The site on the zebrafish E3 ubiquitin-protein ligase MYLIP-A posed a mixed chemical problem: a binder had to satisfy the backbone hydrogen-bonding groups of an exposed strand while fitting against neighbouring helices bearing aromatic, aliphatic and basic side chains. All structures and binding outcomes described here were computed rather than measured.

Target sequence: MLCHVTRPDAVVMEIEVDAKANGEDCLNKVCRKLGIIEVDYFGLQFSGSKGENLWLNLRNRISQQMDNLTPCRLRLRVKFFVEPHLILQEQTRHLFFMHVKEDLHRGHLRMCSEQAQELSALLAQAEFGDYNQNTAKYWYTELCGSEPNQTTINSIIAKHKALEGLSQASVEYQALQLVSSLEHYGVEWHWARDAEAQRLAIGVGPEGIAICRDDFSLVNRISYPIIQIATQSGKSVYLTVTKESSDSVVLLFKLISNRAASGLYRAITETHAFYRCDT

Starting nanobody: EVQLVESGGGVVQPGGSLRLSCAASGFTFSDNYLYWYRQAAGIERELIASITSGGSTNYVDSVKGRFTISRDNSENTMYLQMNSLRAEDTGLYYCTAEIETYTFDEGSEYDYWGQGTLVTVSS

Predicted structure:
């Protein structure tokens, strides 16, 4: 079975696995080829038939999870984020950085203007090297997605000049340090609807779950210690949570498919299990 | 809370009939695939019949033509009509659905099996 595994930097790897291989077999081969020993941070994603962004179950056969096997199209992504100083390998930090860069480009990271300008300077240094007045405005336009105003450009220039001579690895680490300070670092987002069919963004992170509107404004925050039970059934995920009165309430999230609901359920339970061991 | 409760078991003679019921609550019944299992003494549970959310059915060969699975989504109830019963049909019958459950204080998933309903076919 041939797998096309897209790295966070868009490079496609060809990985051959046994026809009965489970997801772990493929992930281990990918990490081995990349020289990654820190396998536990990573997973493989694929697209569902309704456009879902799904994690490959590492314990199950690949052939039973995917709609198309000729070739099997997968994406290598960071599944569990940790503080940058805990990452042992430069290659692992680089993959974290590329993942974060993609999330920034897609608008999944929220930060103040000062932080965005600092990150833009770090990205520019990592991608293009030292400040160059002949090309810098093209870089900043590309990074920002539209031409920034002159005040923003001047701020990025000053920050970029301050990075002169720093290596790609050094500024990638600084970018990860900056991003790791953001409130939503390591948060995985899932689209859902509540019991009244209102669209929600559900953020699953190291400390718990954020319930947001579709513009990512916070409605409620639920820490893992107050969650008793998670249940997935059909297109629905149920959370039984303890209120301050010690009574229980059941929250309902409806997703677009059974696979999306299973994805949210596993994101919650696997994230809880991962960070429970780290604390 | 998710619950699936089996009923309708009893003692019958060979060639007789029984109708089992599975009452469900705590989840969206109409969206789920549903299953009947049976367990004879000293043997692991075996899947004997299934019904999809759309009503498509499947049976193991040993019960084909004798058993009929059905569902009533308005009553959140699944049924197993068992005809032409044989001694080898004796056992404890369970219903289940495709449901995953995780408890946070234990940090683990668990399987939900009810007590089942006993069917005894004896001459």
């Amino acid at each position: 079975m041939l797998c096309h595994v897209t790295r966070p930097d868009a490079v496609v790897m060809e990985i051959e696995v046994d026809a009965k291989a489970n997801g772990e077999d493929c992930l281990n081969k990918v990490c081995r080829k990349l020289g990654i020993i820190e396998v536990d941070y990573f997973g493989l994603q694929f697209s569902g038939s309704k456009g879902e962004n799904l994690w490959l179950n590492l314990r199950n056969r690949i052939s039973q999870q995917m709609d198309n096997l000729t070739p099997c199209r997968l994406r290598l992504r960071v599944k569990f984020f940790v503080e940058p100083h805990l990452i042992l390998q430069e290659q692992t930090r680089h993959l974290f950085f590329m993942h974060v860069k993609e999330d920034l480009h897609r608008g999944h990271l929220r930060m103040c203007s000062e932080q965005a300008q600092e990150l833009s300077a770090l990205l520019a240094q990592a991608e293009f090297g030292d400040y160059n007045q002949n090309t810098a405005k093209y870089w900043y336009t590309e990074l920002c997605g539209s031409e920034p105003n002159q005040t923003t450009i001047n701020s990025i220039i000053a920050k970029h000049k301050a990075l002169e001579g720093l290596s790609q690895a050094s500024v990638e680490y600084q970018a990860l340090q900056l991003v790791s300070s953001l409130e939503h670092y390591g948060v995985e987002w899932h689209w859902a609807r509540d019991a009244e069919a209102q669209r929600l963004a559900i953020g699953v992170g190291p400390e718990g779950i954020a319930i947001c509107r579709d513009d990512f404004s916070l409605v409620n925050r639920i820490s893992y210690p107050i969650i008793q039970i998670a249940t997935q059934s059909g297109k629905s995920v149920y959370l039984t949570v303890t209120k301050e009165s010690s009574d229980s309430v059941v929250l309902l999230f409806k997703l677009i498919s059974n696979r999306a609901a299973s994805g949210l359920y596993r994101a919650i339970t696997e994230t809880h299990a991962f960070y429970r061991c780290d604390t | 809370e998710v619950q699936l409760v089996e009923s309708g078991g009893g003692v019958v003679q060979p060639g007789g009939s029984l109708r089992l019921s599975c009452a469900a609550s705590g989840f969206t019944f109409s969206d789920n695939y549903l299953y009947w299992y049976r367990q004879a003494a000293g043997i692991e549970r075996e899947l004997i019949a299934s019904i999809t959310s759309g009503g498509s059915t499947n049976y193991v060969d040993s019960v084909k033509g004798r058993f009929t699975i059905s569902r009533d989504n308005s009553e959140n109830t699944m049924y197993l009509q068992m005809n032409s019963l044989r001694a080898e049909d004796t056992g404890l019958y369970y219903c289940t659905a495709e449901i995953e459950t995780y408890t946070f204080d234990e940090g683990s998933e668990y399987d939900y099996w009810g007590q089942g309903t006993l069917v005894t076919v004896s001459s």

Numbering is sequential along each chain, not by an antibody scheme; cited residues above 200 belong to the target and the rest to the binder. In the starting model, CDR3 residues E100, Y102 and F104 paired backbone to backbone with target Q232, A230 and Q228. Each mutant was built on, and compared with, the best design so far, termed the incumbent.

With N32Y+E98D+E100R, predicted affinity stayed about where it was, and the starting design was retained. In CDR1, Y32 kept the hydrogen bond to S233 and added packing against it, while D98 in CDR3 remained peripheral. R100 preserved the strand pairing and added hydrogen bonds to Q232 and S262, without evident net benefit.

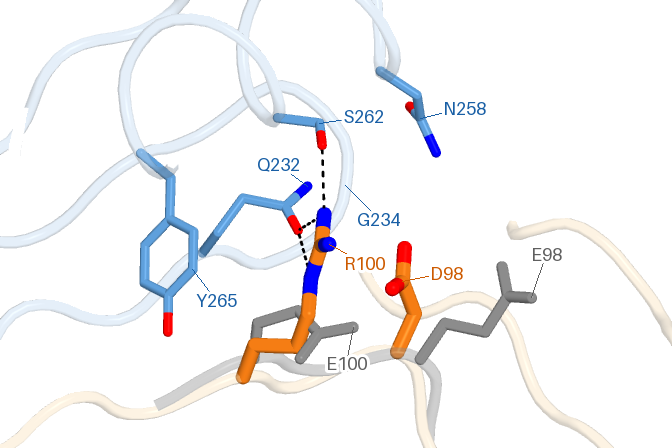
E100R and E98D near target Q232, N258, S262 and Y265, with old side chains gray, new ones orange and target residues blue. The close-ups each come from a single predicted structure, whose polar contacts are dashed; the description keeps to bonds found in a majority of the models.

Relative to the incumbent, F29V+E100R+D105P greatly strengthened the modelled association and was carried forward. CDR1 position 29 made no lasting target contact as either residue, and P105 kept the backbone hydrogen bond to R276. R100 still paired with Q232 and lay against Y265, although near the like-charged R266. Elsewhere, N32, Y33 and I99 gained contacts with G234, N258 and S233, respectively, while F104 lost Y224 and I268. The loops may have settled more favorably, but no single substitution could be credited.

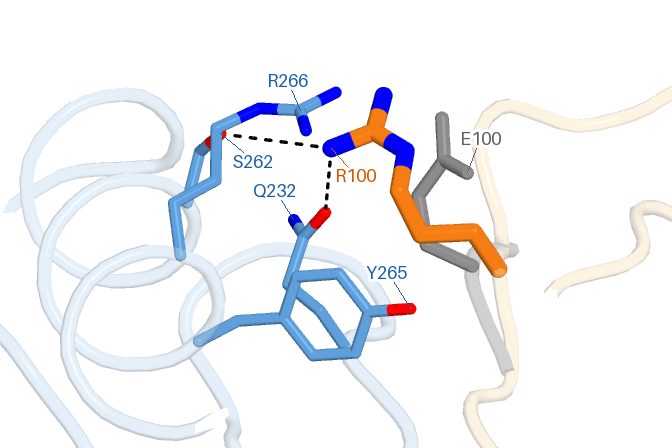
E100R beside target Q232, S262, Y265 and R266.

The T52Y+I99F+P105D mutant was predicted to be less able to bind and was set aside. CDR2 position 52 stayed off the target, and F99 extended the CDR3 packing from S233 to T231. However, T101 lost its hydrogen bond to T231, and Y102 its bond to the T269 backbone. The larger ring may have disturbed its neighbours, though its effect was not isolated.

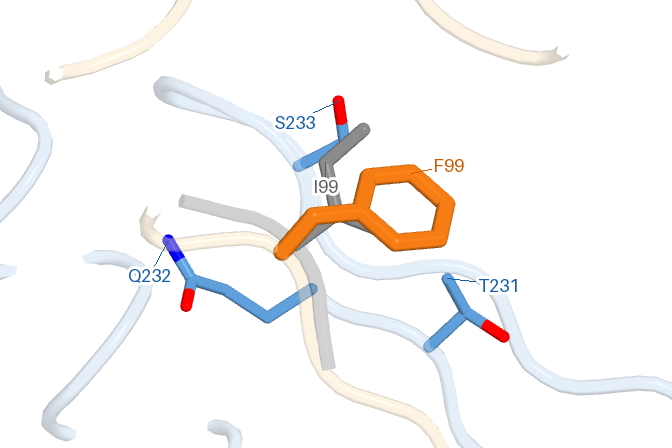
I99F beside target T231, Q232 and S233.

Computed binding after T28E+E98Y+P105D was on par with that of the incumbent, which was kept. Y98 rested against Q232, which the glutamate had only grazed, and CDR1 position 28 remained unengaged. The backbone bonds from positions 105 and 106 to R276 disappeared, possibly offsetting the added packing.

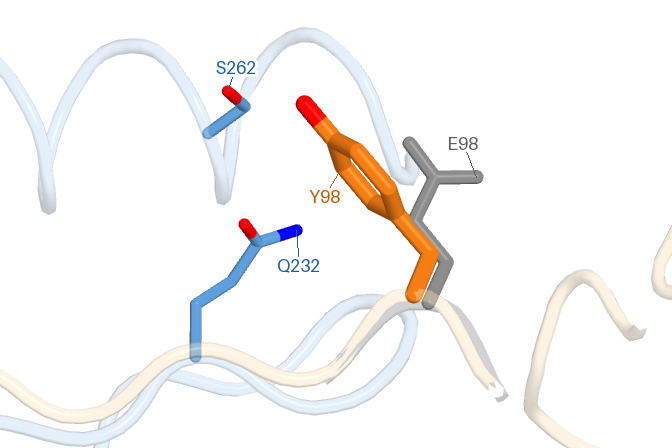
E98Y beside target Q232 and S262.

The Y33W+R100H+P105D mutant was expected to bind about as well as the incumbent and was not adopted. In CDR1, W33 lay against N258 as the tyrosine had. H100 retained the Q232 pairing and Y265 contact without the close like charge at R266, while position 105 lost its bond to R276.

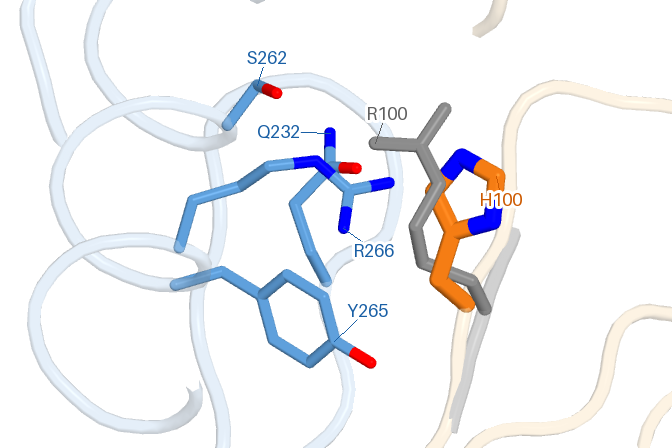
R100H with target Q232, S262, Y265 and R266.

With V29F+T101Y+P105D, predicted affinity fell, and the incumbent stood. Y101 exchanged the threonine's hydrogen bond to T231 for packing against I229 and T231, and I99 lost its packing with S233. A small hydroxyl-bearing residue may suit this strand position better, but the restored F29 could also have contributed despite lying outside the interface.

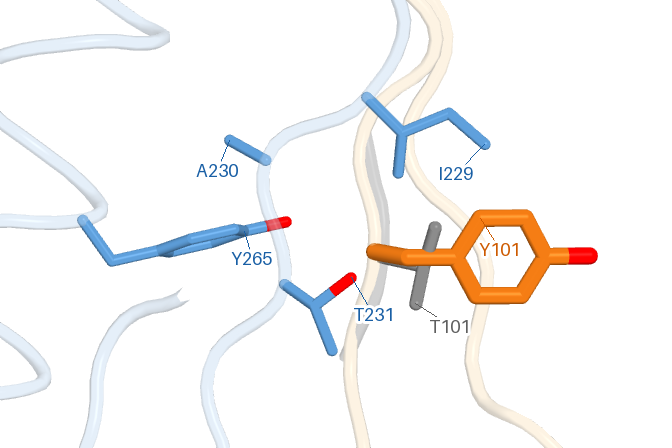
T101Y among target I229, A230, T231 and Y265.

Relative to the incumbent, T28H+T103E+P105D did not appreciably alter the modelled association and was not retained. H28 found no stable partner. In CDR3, E103 leaned on I229, whereas threonine had only brushed Q228, and position 105 gave up its bond to R276.

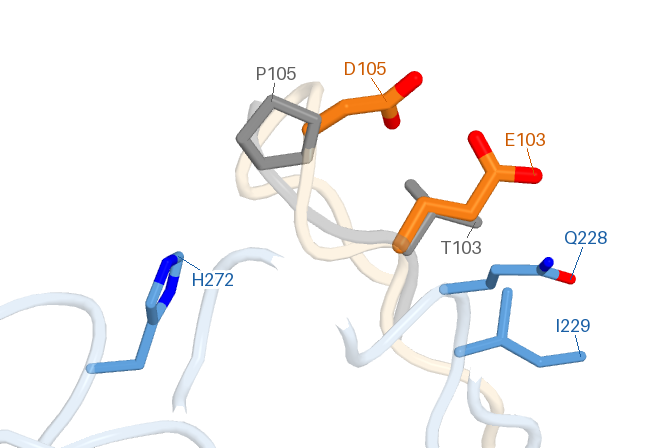
T103E and P105D near target Q228, I229 and H272.

The R100L mutant was predicted to be slightly better able to bind and became the incumbent. Leucine kept the backbone pairing with Q232 and the packing against Y265 while removing a positive charge from beside R266. Relief of that repulsion, together with an aliphatic side chain of suitable size for the tyrosine ring, plausibly explained the small gain.

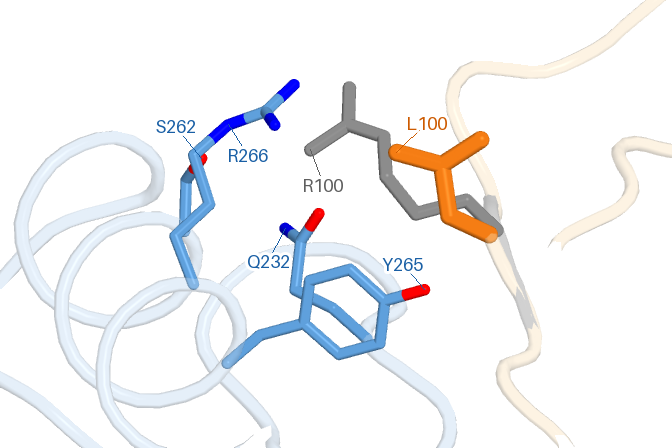
R100L with target Q232, S262, Y265 and R266.

Computed binding after L100R+P105D+E106K was level with that of the incumbent, which remained in place. R100 again approached R266 but added a hydrogen bond to Q232. In CDR3, K106 kept the bond to R276, probably tolerating the charge reversal because that contact used the binder's backbone.

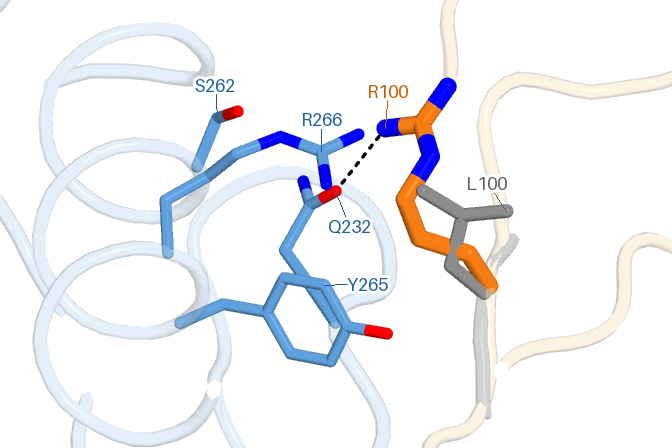
L100R beside target Q232, S262, Y265 and R266.

The T52Y+L100W+P105D mutant was expected, with some doubt, to bind more weakly and was dropped. Y52 made no persistent contact, and W100 retained the leucine's partners. The binder shifted on the target, however, losing the Y102–T269 and E106–R276 bonds and the packing of T103 against I229. The bulky indole was one possible cause.

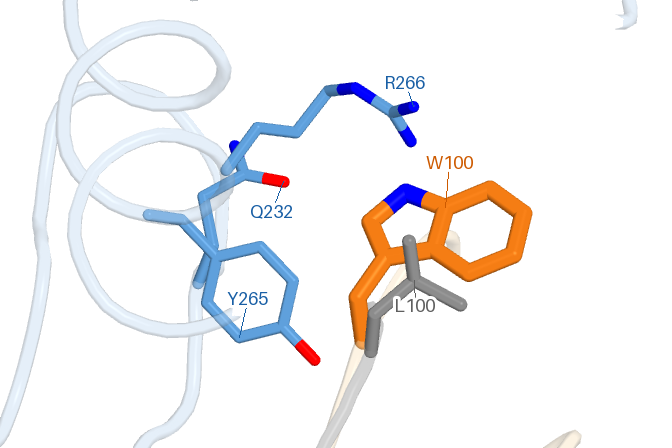
L100W beside target Q232, Y265 and R266.

With S53Y+L100V+P105D, predicted affinity was essentially unchanged, so the incumbent was kept. In CDR2, Y53 reached K235 and hydrogen-bonded to N258, which serine had scarcely met, but Y33 lost its packing there. V100 preserved the Q232 and Y265 contacts. Gains and losses apparently balanced.

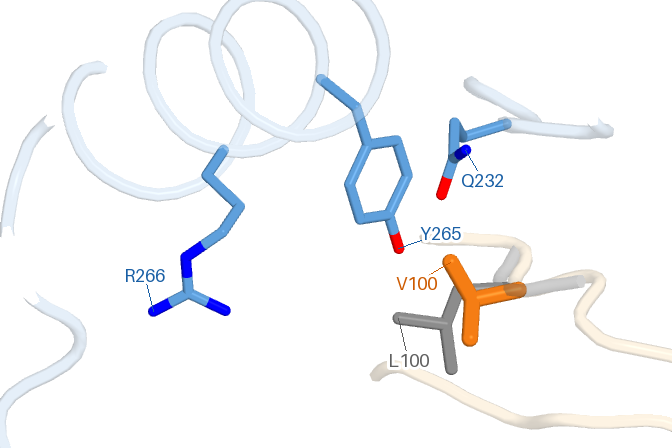
L100V with target Q232, Y265 and R266.

Relative to the incumbent, S53E+P105D left the modelled association much the same and was not carried forward. Both positions made only glancing contacts before and after. F104 regained I268, while the Y33–N258 packing and Y102–T269 bond were lost, suggesting that neither these contacts nor the proline was essential.

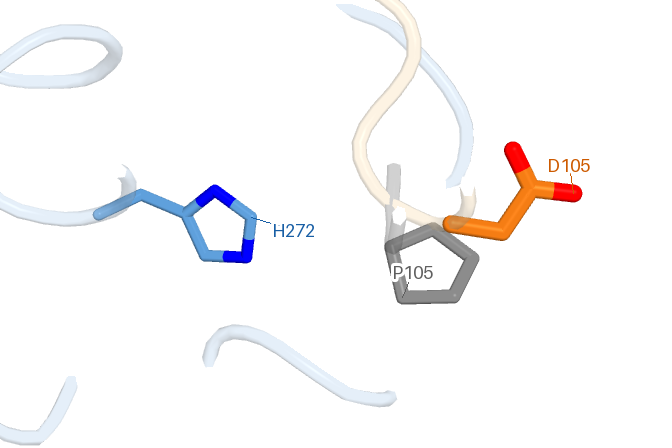
P105D near target H272.

The T28Y+L100Q+P105D mutant was predicted to be far less able to bind and was discarded. Y28 only skimmed Y238, and Q100 kept the leucine's contacts while adding a hydrogen bond to Q232. The Y102–T269 bond and T103–I229 packing were lost, but the contacts did not explain so large a decline.

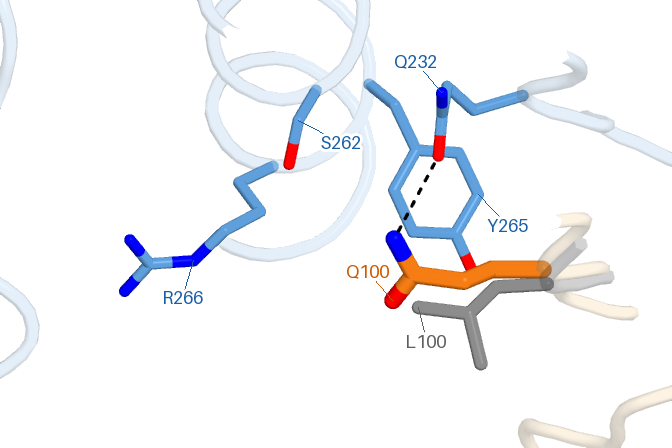
L100Q among target Q232, S262, Y265 and R266.

Computed binding after D31Y+A97T+L100R+P105D was slightly better than that of the incumbent, which it replaced. CDR1 position 31, previously marginal, formed a backbone hydrogen bond to N258, and E98 gained both a hydrogen bond and packing there. Position 97, at the base of CDR3, stayed off the target. R100 kept Q232 and Y265 without closely approaching R266, and the D105 backbone bonded to R276. Fuller engagement of N258 may have outweighed the loss of the Y102–T269 and T103–I229 contacts, although no substitution was isolated.

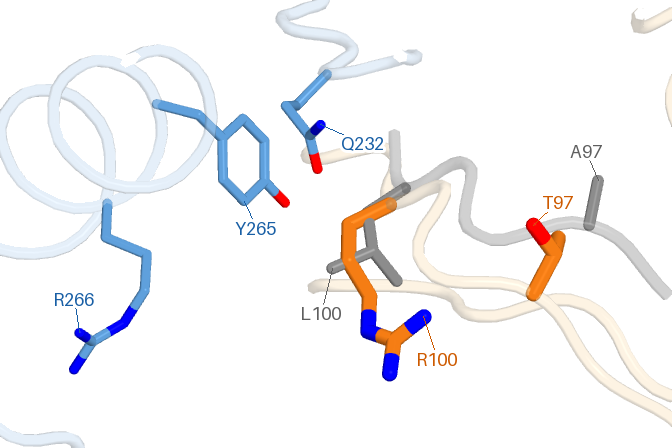
L100R and A97T with target Q232, Y265 and R266.

This mutant was the best design overall. It differed from the start by F29V+D31Y+A97T+E100R and was predicted to bind far better, through a confidently modelled interface.

Final sequence: EVQLVESGGGVVQPGGSLRLSCAASGFTVSYNYLYWYRQAAGIERELIASITSGGSTNYVDSVKGRFTISRDNSENTMYLQMNSLRAEDTGLYYCTTEIRTYTFDEGSEYDYWGQGTLVTVSS

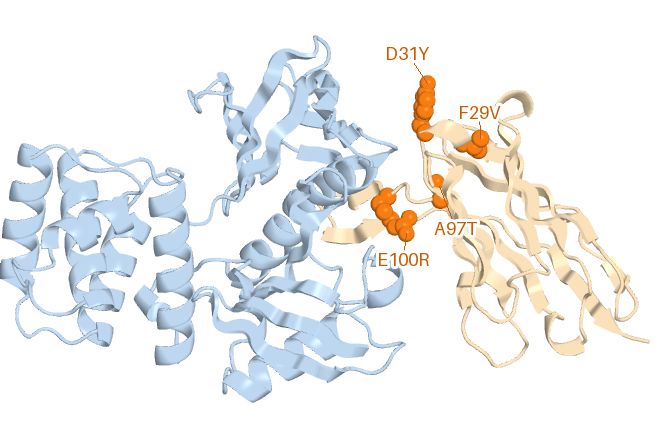
The final complex, with the target pale blue, the binder pale orange and side chains differing from the start as orange spheres.

Overall, the predictions favored a CDR3 running along the target strand, with positions 100, 102 and 104 paired to Q232, A230 and Q228. Aromatic residues, never varied here, supplied the broadest packing: Y102 against Y265, T269 and H272, and F104 among Y224, I227 to A230, I268 and H272. Position 100 suited leucine or arginine against Y265, leucine slightly more in direct comparison, and tolerated histidine and valine. The favored designs also kept I99 against S233, a small hydrogen-bonding T101 by T231, and the non-contacting V29, and the best surrounded N258 with Y31, Y33, S53 and E98. Positions 105 and 106 reached R276 through the backbone and accepted dissimilar side chains. The predictions argued against aromatics at 52, 99 and 101, tryptophan at 100, and Q100 combined with Y28, although each was seen only alongside other substitutions.